Interviewer: The target is human Sushi domain-containing protein 2 (SUSD2): RLASAFGDPHFVTFDGTNFTFNGRGEYVLLEAALTDLRVQARAQPGTMSNGTETRGTGLTAVAVQEGNSDVVEVRLANRTGGLEVLLNQEVLSFTEQSWMDLKGMFLSVAAGDRVSIMLASGAGLEVSVQGPFLSVSVLLPEKFLTHTHGLLGTLNNDPTDDFTLHSGRVLPPGTSPQELFLFGANWTVHNASSL

The starting nanobody is: EVQLVESGGGLVQPGGSLRLSCAASGFTFSSYAMSWVRQAPGKGLEWIGRIYSGGSTSYNPSLKSLVTISRDNSKNTLYLQMNSLRAEDTATYYCAKGRWTFTSGEIEYTFDYWGQGTTVTVSS

Modelled complex:
Amino acid sequence: RLASAFGDPHFVTFDGTNFTFNGRGEYVLLEAALTDLRVQARAQPGTMSNGTETRGTGLTAVAVQEGNSDVVEVRLANRTGGLEVLLNQEVLSFTEQSWMDLKGMFLSVAAGDRVSIMLASGAGLEVSVQGPFLSVSVLLPEKFLTHTHGLLGTLNNDPTDDFTLHSGRVLPPGTSPQELFLFGANWTVHNASSL
Amino acid sequence: EVQLVESGGGLVQPGGSLRLSCAASGFTFSSYAMSWVRQAPGKGLEWIGRIYSGGSTSYNPSLKSLVTISRDNSKNTLYLQMNSLRAEDTATYYCAKGRWTFTSGEIEYTFDYWGQGTTVTVSS
């Protein structure tokens, strides 16, 4: 099952719900207790050519860990406009290799602007550059059905509960922009939970 | 052609230490996780541990306190440090390279190439 986040930032949940949330900070895209899978993203304003910030935000970094796996962060590279990959907080170099066998995951880089990660559970993450921001796709195998939380929603073939808060309270479809912002802010990453 | 060549085996007294090496060629060593496996005489294969491309390790819990796996990607060499050796550590020690295999929504690391092994004998 596929979910994505791209643009300013626009989200498509695992069950097909679309929304935009212009948050600023770090957010939970996905948590799945089944495999202890955690995917987090950083949202920031972009930088215009005149040095000023954009009006909206987009994703600039994404991080993933599953269980006791290595921790991978993918972020926009400041100098080259491509992607930078960090492994356990250290920048990786891909001078001779386009892929690596990591603890709990397989990491692959294509053309310096696309990073693919396959996790031991069979979950997949793909990150690419889209304008001043990242585009992130998450693919979950069927065993994750009913086991997901976060901005990418619940995977249960029912889009009506994709806006589920930490408390378990569900915001209805057609929720106002102000209430959608509360949903997004509800999934903010705190320092102790940050990858 | 993938080649894995172990060395450093020999006779060692109980309580001693030994470092084994595995020289790798024919593939991009720095991209692959590498493993150590041993086989005592008349016994089956026993997995010792694995070191991943980024340096993280996983060990057989029963051996974790006795062994340390390291790698030097600039020399295409895998190492196994063994301490406080006992007679039961007498075995042929192999390094192994594997590949990812996808089964039932999970991925597994399986071995596709092995070295010829180096023999360690722990005896007075």
């Amino acid at each position: 099952r596929l979910a994505s986040a791209f643009g300013d930032p626009h989200f498509v949940t695992f069950d097909g719900t679309n929304f935009t949330f212009n948050g600023r900070g770090e957010y939970v895209l996905l948590e799945a207790a089944l495999t202890d899978l955690r995917v987090q993203a950083r949202a920031q304003p972009g930088t215009m050519s005149n040095g000023t910030e954009t009006r909206g935000t987009g994703l600039t970094a994404v991080a993933v860990q599953e269980g006791n796996s290595d921790v991978v962060e993918v972020r926009l590279a400041n100098r080259t406009g491509g992607l930078e990959v960090l492994l356990n907080q250290e920048v990786l170099s891909f001078t001779e290799q386009s892929w690596m066998d990591l603890k709990g995951m397989f990491l692959s880089v294509a053309a310096g602007d696309r990073v693919s990660i396959m996790l031991a559970s069979g979950a997949g993450l793909e990150v690419s550059v889209q304008g001043p921001f990242l585009s992130v796709s998450v693919l979950l195998p069927e065993k994750f059905l009913t086991h997901t939380h976060g901005l990418l929603g619940t995977l249960n073939n029912d889009p009506t509960d994709d806006f589920t808060l930490h408390s378990g309270r569900v915001l209805p479809p057609g929720t106002s922009p102000q209430e959608l912002f509360l949903f997004g802010a509800n999934w903010t990453v705190h320092n102790a939970s940050s990858l | 052609e993938v080649q894995l060549v172990e060395s450093g085996g020999g006779l060692v007294q109980p309580g001693g230490s030994l470092r084994l090496s595995c020289a790798a060629s024919g593939f991009t060593f720095s991209s692959y996780a590498m493993s150590w496996v041993r086989q005592a005489p008349g016994k089956g294969l026993e997995w010792i541990g694995r070191i991943y491309s980024g340096g993280s390790t996983s060990y057989n819990p029963s051996l974790k306190s006795l062994v340390t796996i390291s790698r030097d990607n600039s020399k295409n060499t895998l190492y196994l440090q063994m301490n406080s050796l006992r007679a039961e550590d007498t075995a042929t020690y192999y390094c192994a390279k594997g590949r990812w295999t996808f089964t039932s929504g999970e991925i597994e690391y399986t071995f596709d190439y092995w070295g010829q092994g180096t023999t360690v004998t722990v005896s007075s």

Designer: Every structure and outcome here is computed, not measured.

Interviewer: Numbering each chain sequentially, what do the binder replacements Arg99→Tyr, Glu106→Thr and Ile107→Leu do?

Designer: In CDR3, Arg99 has no stable contact, Glu106 forms a salt bridge with target Lys143, and Ile107 rests against target Met118, Leu119 and Ala120. The mutant is expected to reduce affinity sharply. It cannot be placed reliably on SUSD2, so contacts offer no explanation.

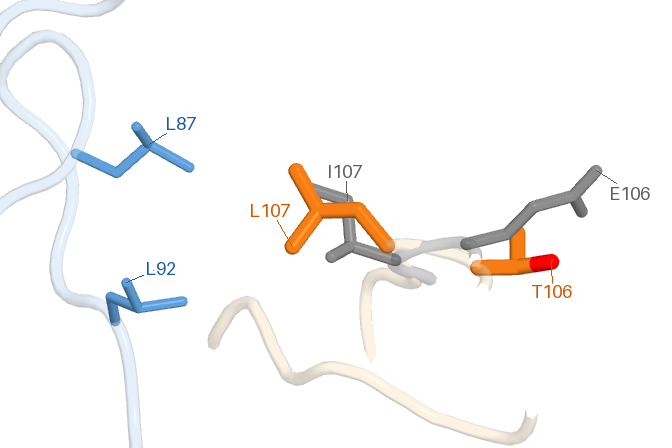
Ile107→Leu and Glu106→Thr, old binder overlaid on the new pose, with old side chains gray, new ones orange, and target Leu87 and Leu92 blue. In every panel, a dashed line is a polar contact in that particular model; the description keeps to bonds found in a majority of the models.

Interviewer: What about Ala33→His with Phe102→Lys?

Designer: The backbone of CDR1's Ala33 hydrogen-bonds to target Asp101, while CDR3's Phe102 lies against target Met118. Predicted affinity falls steeply, and no dependable binding arrangement emerges. Crowding near Asp101 or a charge beside the methionine could be responsible.

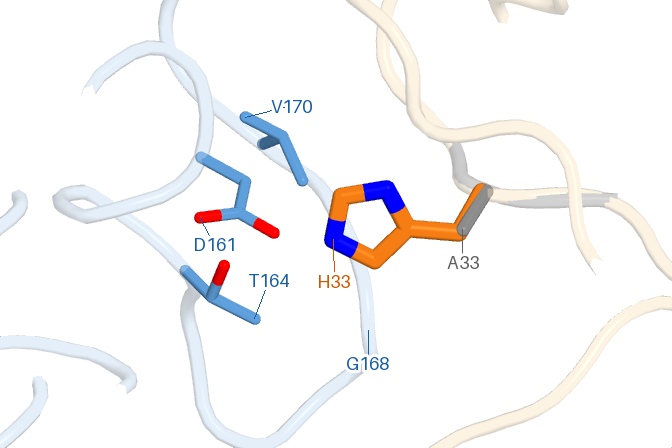
Ala33→His, old binder overlaid on the new pose, with target Asp161, Thr164 and Val170.

Interviewer: And Thr101→Tyr with Glu106→Thr and Ile107→Leu?

Designer: Thr101 in CDR3 has no lasting partner; the other two hold the salt bridge and hydrophobic patch. This combination is expected to enhance affinity and becomes the template for further replacements. Leu107 keeps the packing and adds a backbone hydrogen bond to target Ala120, while binder Trp100 gains one to target Met105's backbone. These may outweigh the lost salt bridge. Tyr101 stays free, suggesting that Arg99→Tyr caused the earlier loss.

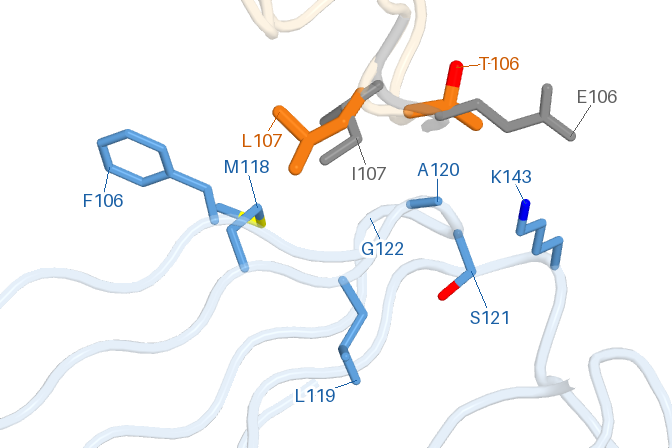
Ile107→Leu and Glu106→Thr beside target Met118 through Gly122 and Lys143.

Interviewer: In CDR2, what comes of Ser53→Arg and Gly54→Leu?

Designer: Ser53 touches target Met100 and pairs backbones with target Asp101; Gly54 grazes target Leu87, Met100 and Leu102. Expected affinity is about the same, so the template stays. The pose changes, however: Arg53 reaches target Gln89, Ser194 and Leu195, and Leu54 meets target Asn191. Perhaps the original site cannot house such bulk.

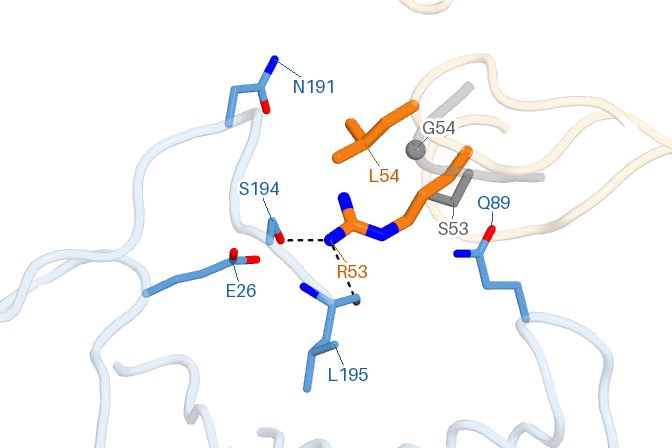
Ser53→Arg and Gly54→Leu, old binder overlaid on the new pose, with target Gln89, Asn191, Ser194 and Leu195.

Interviewer: How about Ser30→His, Tyr101→Thr and Thr103→Val?

Designer: Only CDR1's Ser30 has a steady partner, hydrogen-bonding to target Gln97. Predicted affinity hardly moves, and nothing is kept. His30 packs and hydrogen-bonds with target Glu96 and Gln97, without evident benefit; the other two remain free.

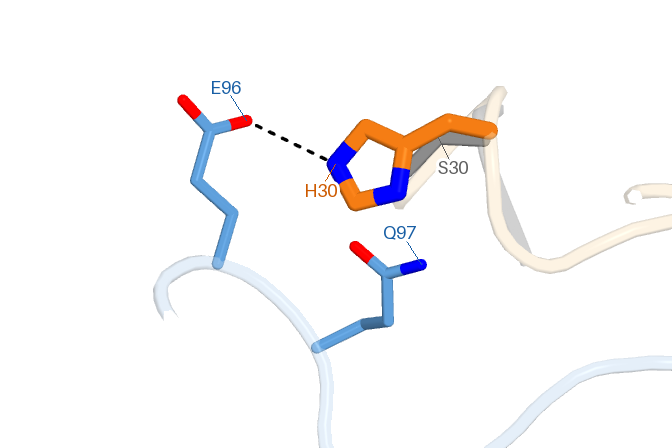
Ser30→His with target Glu96 and Gln97.

Interviewer: And Tyr101→Thr with Thr110→Tyr?

Designer: Neither CDR3 residue engages SUSD2 consistently. The pair is expected to leave affinity essentially unchanged, and the template stands. The new side chains find no partners either, which probably explains it.

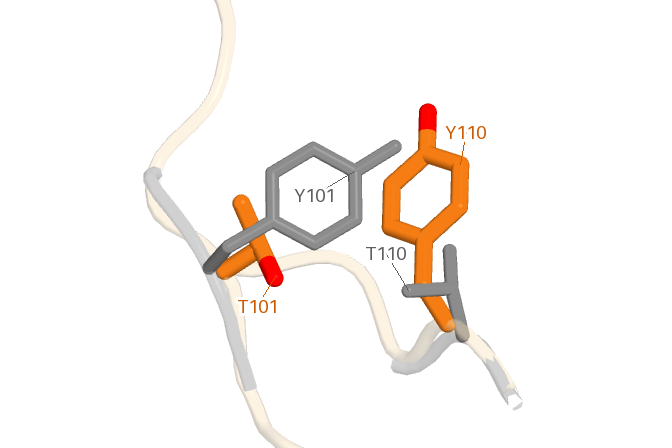
Tyr101→Thr and Thr110→Tyr, with no target residue near enough to draw.

Interviewer: Suppose Tyr101→Thr accompanies Phe102→Tyr?

Designer: In this template, Phe102 only brushes target Gly122. A slight enhancement of affinity is expected, and both replacements carry forward. Tyr102 settles against target Met118, a plausible source of the gain since Thr101 still lacks a partner.

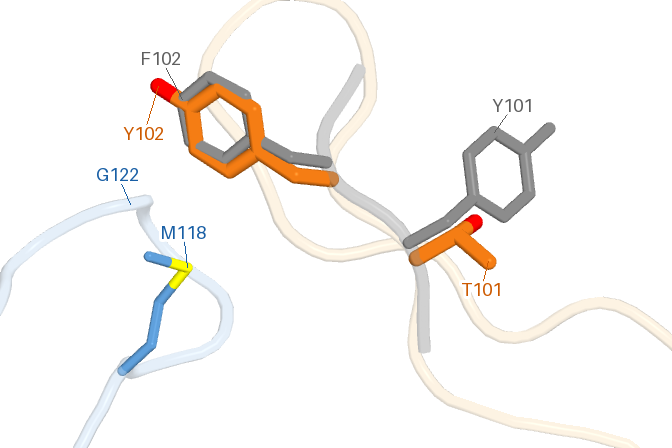
Phe102→Tyr and Tyr101→Thr with target Met118 and Gly122.

Interviewer: What follows from Tyr32→Trp and Tyr102→Phe?

Designer: Tyr32 in CDR1 leans on target Trp99, and Tyr102 on target Met118. Here the prediction is greatly reduced affinity. Trp32 still meets Trp99, but Phe102 loses Met118, binder Trp100 loses its bond to target Met105, and binder Thr106 leaves target Ser121. The larger ring at 32 may displace CDR3, though its effect is not isolated.

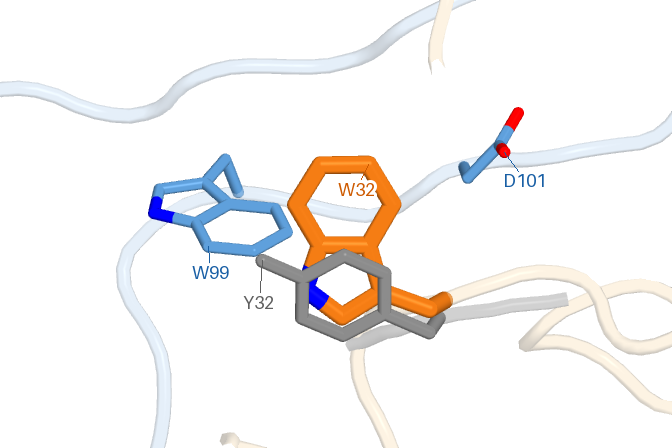
Tyr32→Trp with target Trp99 and Asp101.

Interviewer: And Tyr102→Phe with Thr106→Tyr?

Designer: The old residues contact target Met118 and Ser121, respectively. This mutant is expected to reduce affinity slightly. Phe102 retains Met118, but Tyr106 merely skims target Ala120, Ser121, Gly122 and Lys143. Compact threonine may fit that surface better.

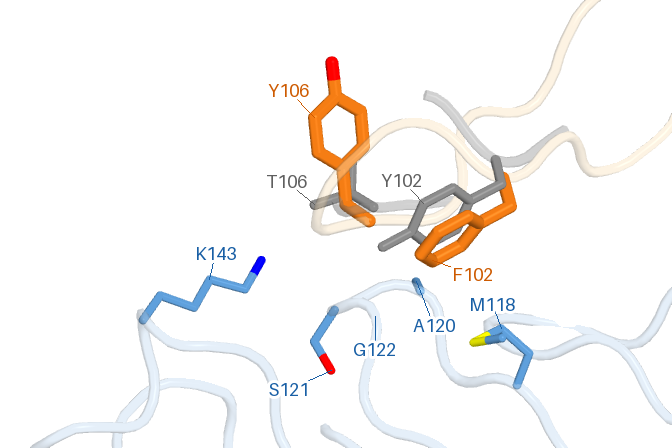
Thr106→Tyr and Tyr102→Phe with target Met118, Ser121 and Lys143.

Interviewer: What about Thr28→Lys, Ser30→Arg, Tyr102→Phe and Tyr109→Phe together?

Designer: Thr28 in CDR1 and Tyr109 in CDR3 lack stable contacts; Ser30 bonds to target Gln97, and Tyr102 touches target Met118. The set is expected to enhance affinity and becomes the template. Arg30 forms a salt bridge with target Glu96 and lies along Gln97, while Lys28 grazes Glu96. Phe102 keeps Met118, and Phe109 just reaches target Asp101. Positive charge near the glutamate is the likeliest reason, although all four changed at once.

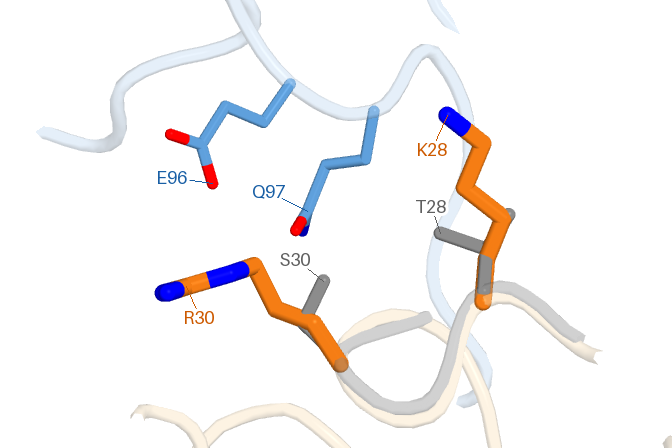
Ser30→Arg and Thr28→Lys with target Glu96 and Gln97.

Interviewer: How do Ser35→Thr and Phe109→Tyr fare?

Designer: CDR1's Ser35 has no regular partner, and Phe109 lightly touches target Asp101. No appreciable affinity change is predicted, so neither is adopted. The new residues behave like the old, suggesting that a hydroxyl at 109 matters little.

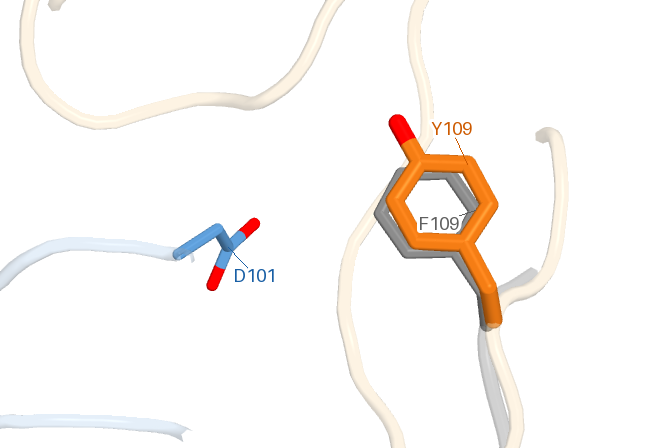
Phe109→Tyr with target Asp101.

Interviewer: And Ser104→Gly, Gly105→Asn and Phe109→Tyr?

Designer: Within CDR3, Ser104 is free, Gly105 skims target Ser121, Gly122 and Pro141, and Phe109 grazes target Asp101. A small reduction in affinity is expected. Gly104 stays free, Asn105 keeps the same faint contacts, and Tyr109 drifts from Asp101. These contacts explain little; altered loop flexibility is possible.

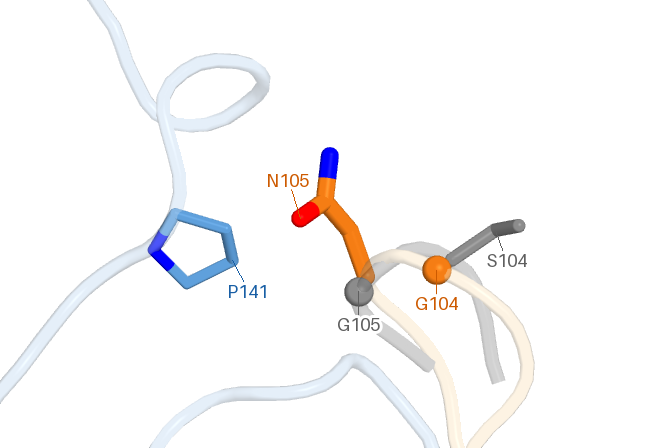
Gly105→Asn and Ser104→Gly with target Pro141.

Interviewer: What does Leu107→Trp do alone?

Designer: Leu107 nestles among target Met105, Met118, Leu119 and Ala120, pairing backbones with Ala120. The replacement is expected to reduce affinity. Trp107 keeps that bond and Met118 but loses Met105 and Leu119. Some contacts appear elsewhere, yet binder Arg30's salt bridge and binder Thr57's bond to target Lys103 disappear. The indole probably overfills the patch and shifts the binder.

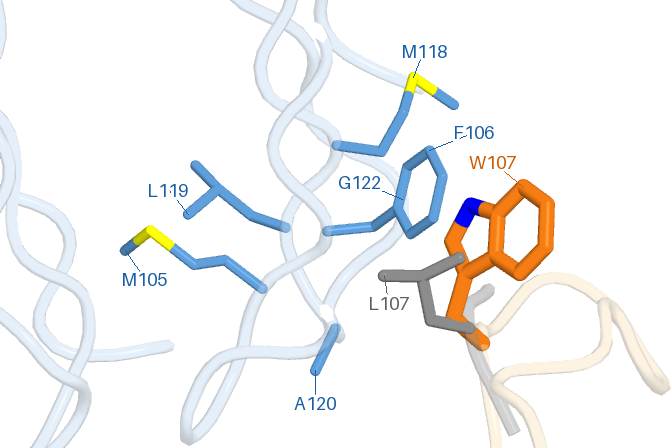
Leu107→Trp with target Met105, Met118, Leu119 and Ala120.

Interviewer: And Ser53→Thr, Gly54→Ser and Phe109→Tyr?

Designer: Ser53 holds target Met100 and Asp101, Gly54 brushes target Leu87, Met100 and Leu102, and Phe109 sits near Asp101. Modelled affinity is greatly reduced. Thr53 bonds to Asp101's backbone but loses Met100, Ser54 engages target Asp70 and Leu87, and Tyr109 still grazes Asp101. Binder Tyr52 no longer packs against Asp101. Even modest added bulk may disturb CDR2 more than new hydrogen bonds repay.

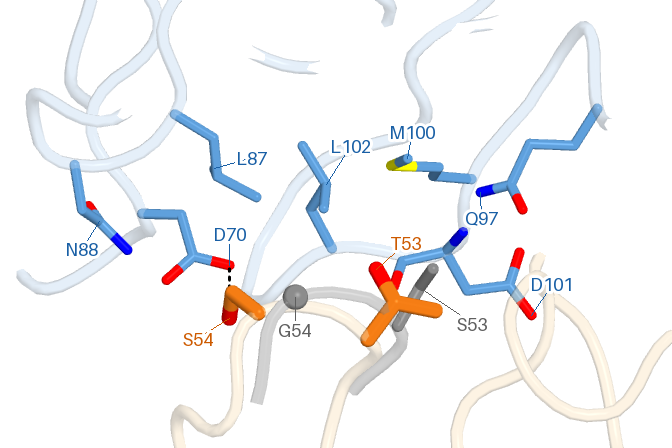
Ser53→Thr and Gly54→Ser with target Asp70, Leu87, Met100 and Asp101.

Interviewer: Which design comes out best?

Designer: The template carrying Thr28→Lys, Ser30→Arg, Glu106→Thr, Ile107→Leu and Tyr109→Phe, which is expected to enhance affinity greatly over the start: EVQLVESGGGLVQPGGSLRLSCAASGFKFRSYAMSWVRQAPGKGLEWIGRIYSGGSTSYNPSLKSLVTISRDNSKNTLYLQMNSLRAEDTATYYCAKGRWTFTSGTLEFTFDYWGQGTTVTVSS

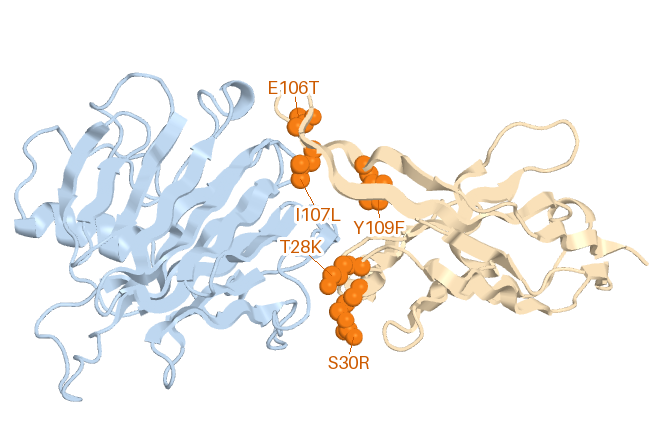
The final complex, target pale blue and binder pale orange, with side chains that differ from the start as orange spheres.

Interviewer: So what does SUSD2 want from a binder?

Designer: The predictions favor a close fit along target Trp99 to Met105. Binder Ser31 and Ser53 pair backbones with target Asp101, aromatic Tyr32, Tyr52 and Trp100 pack alongside, and Ser56 bonds to target Asp70. They also favor arginine at binder position 30, facing target Glu96. Around target Met118 to Ser121, they prefer leucine at binder position 107, phenylalanine or tyrosine at 102, and threonine at 106.

They argue against tryptophan at 107. Less certainly, because these replacements came in groups, they discourage enlarging binder positions 32, 33, 53 and 54, placing lysine at 102, or exchanging Arg99 for tyrosine.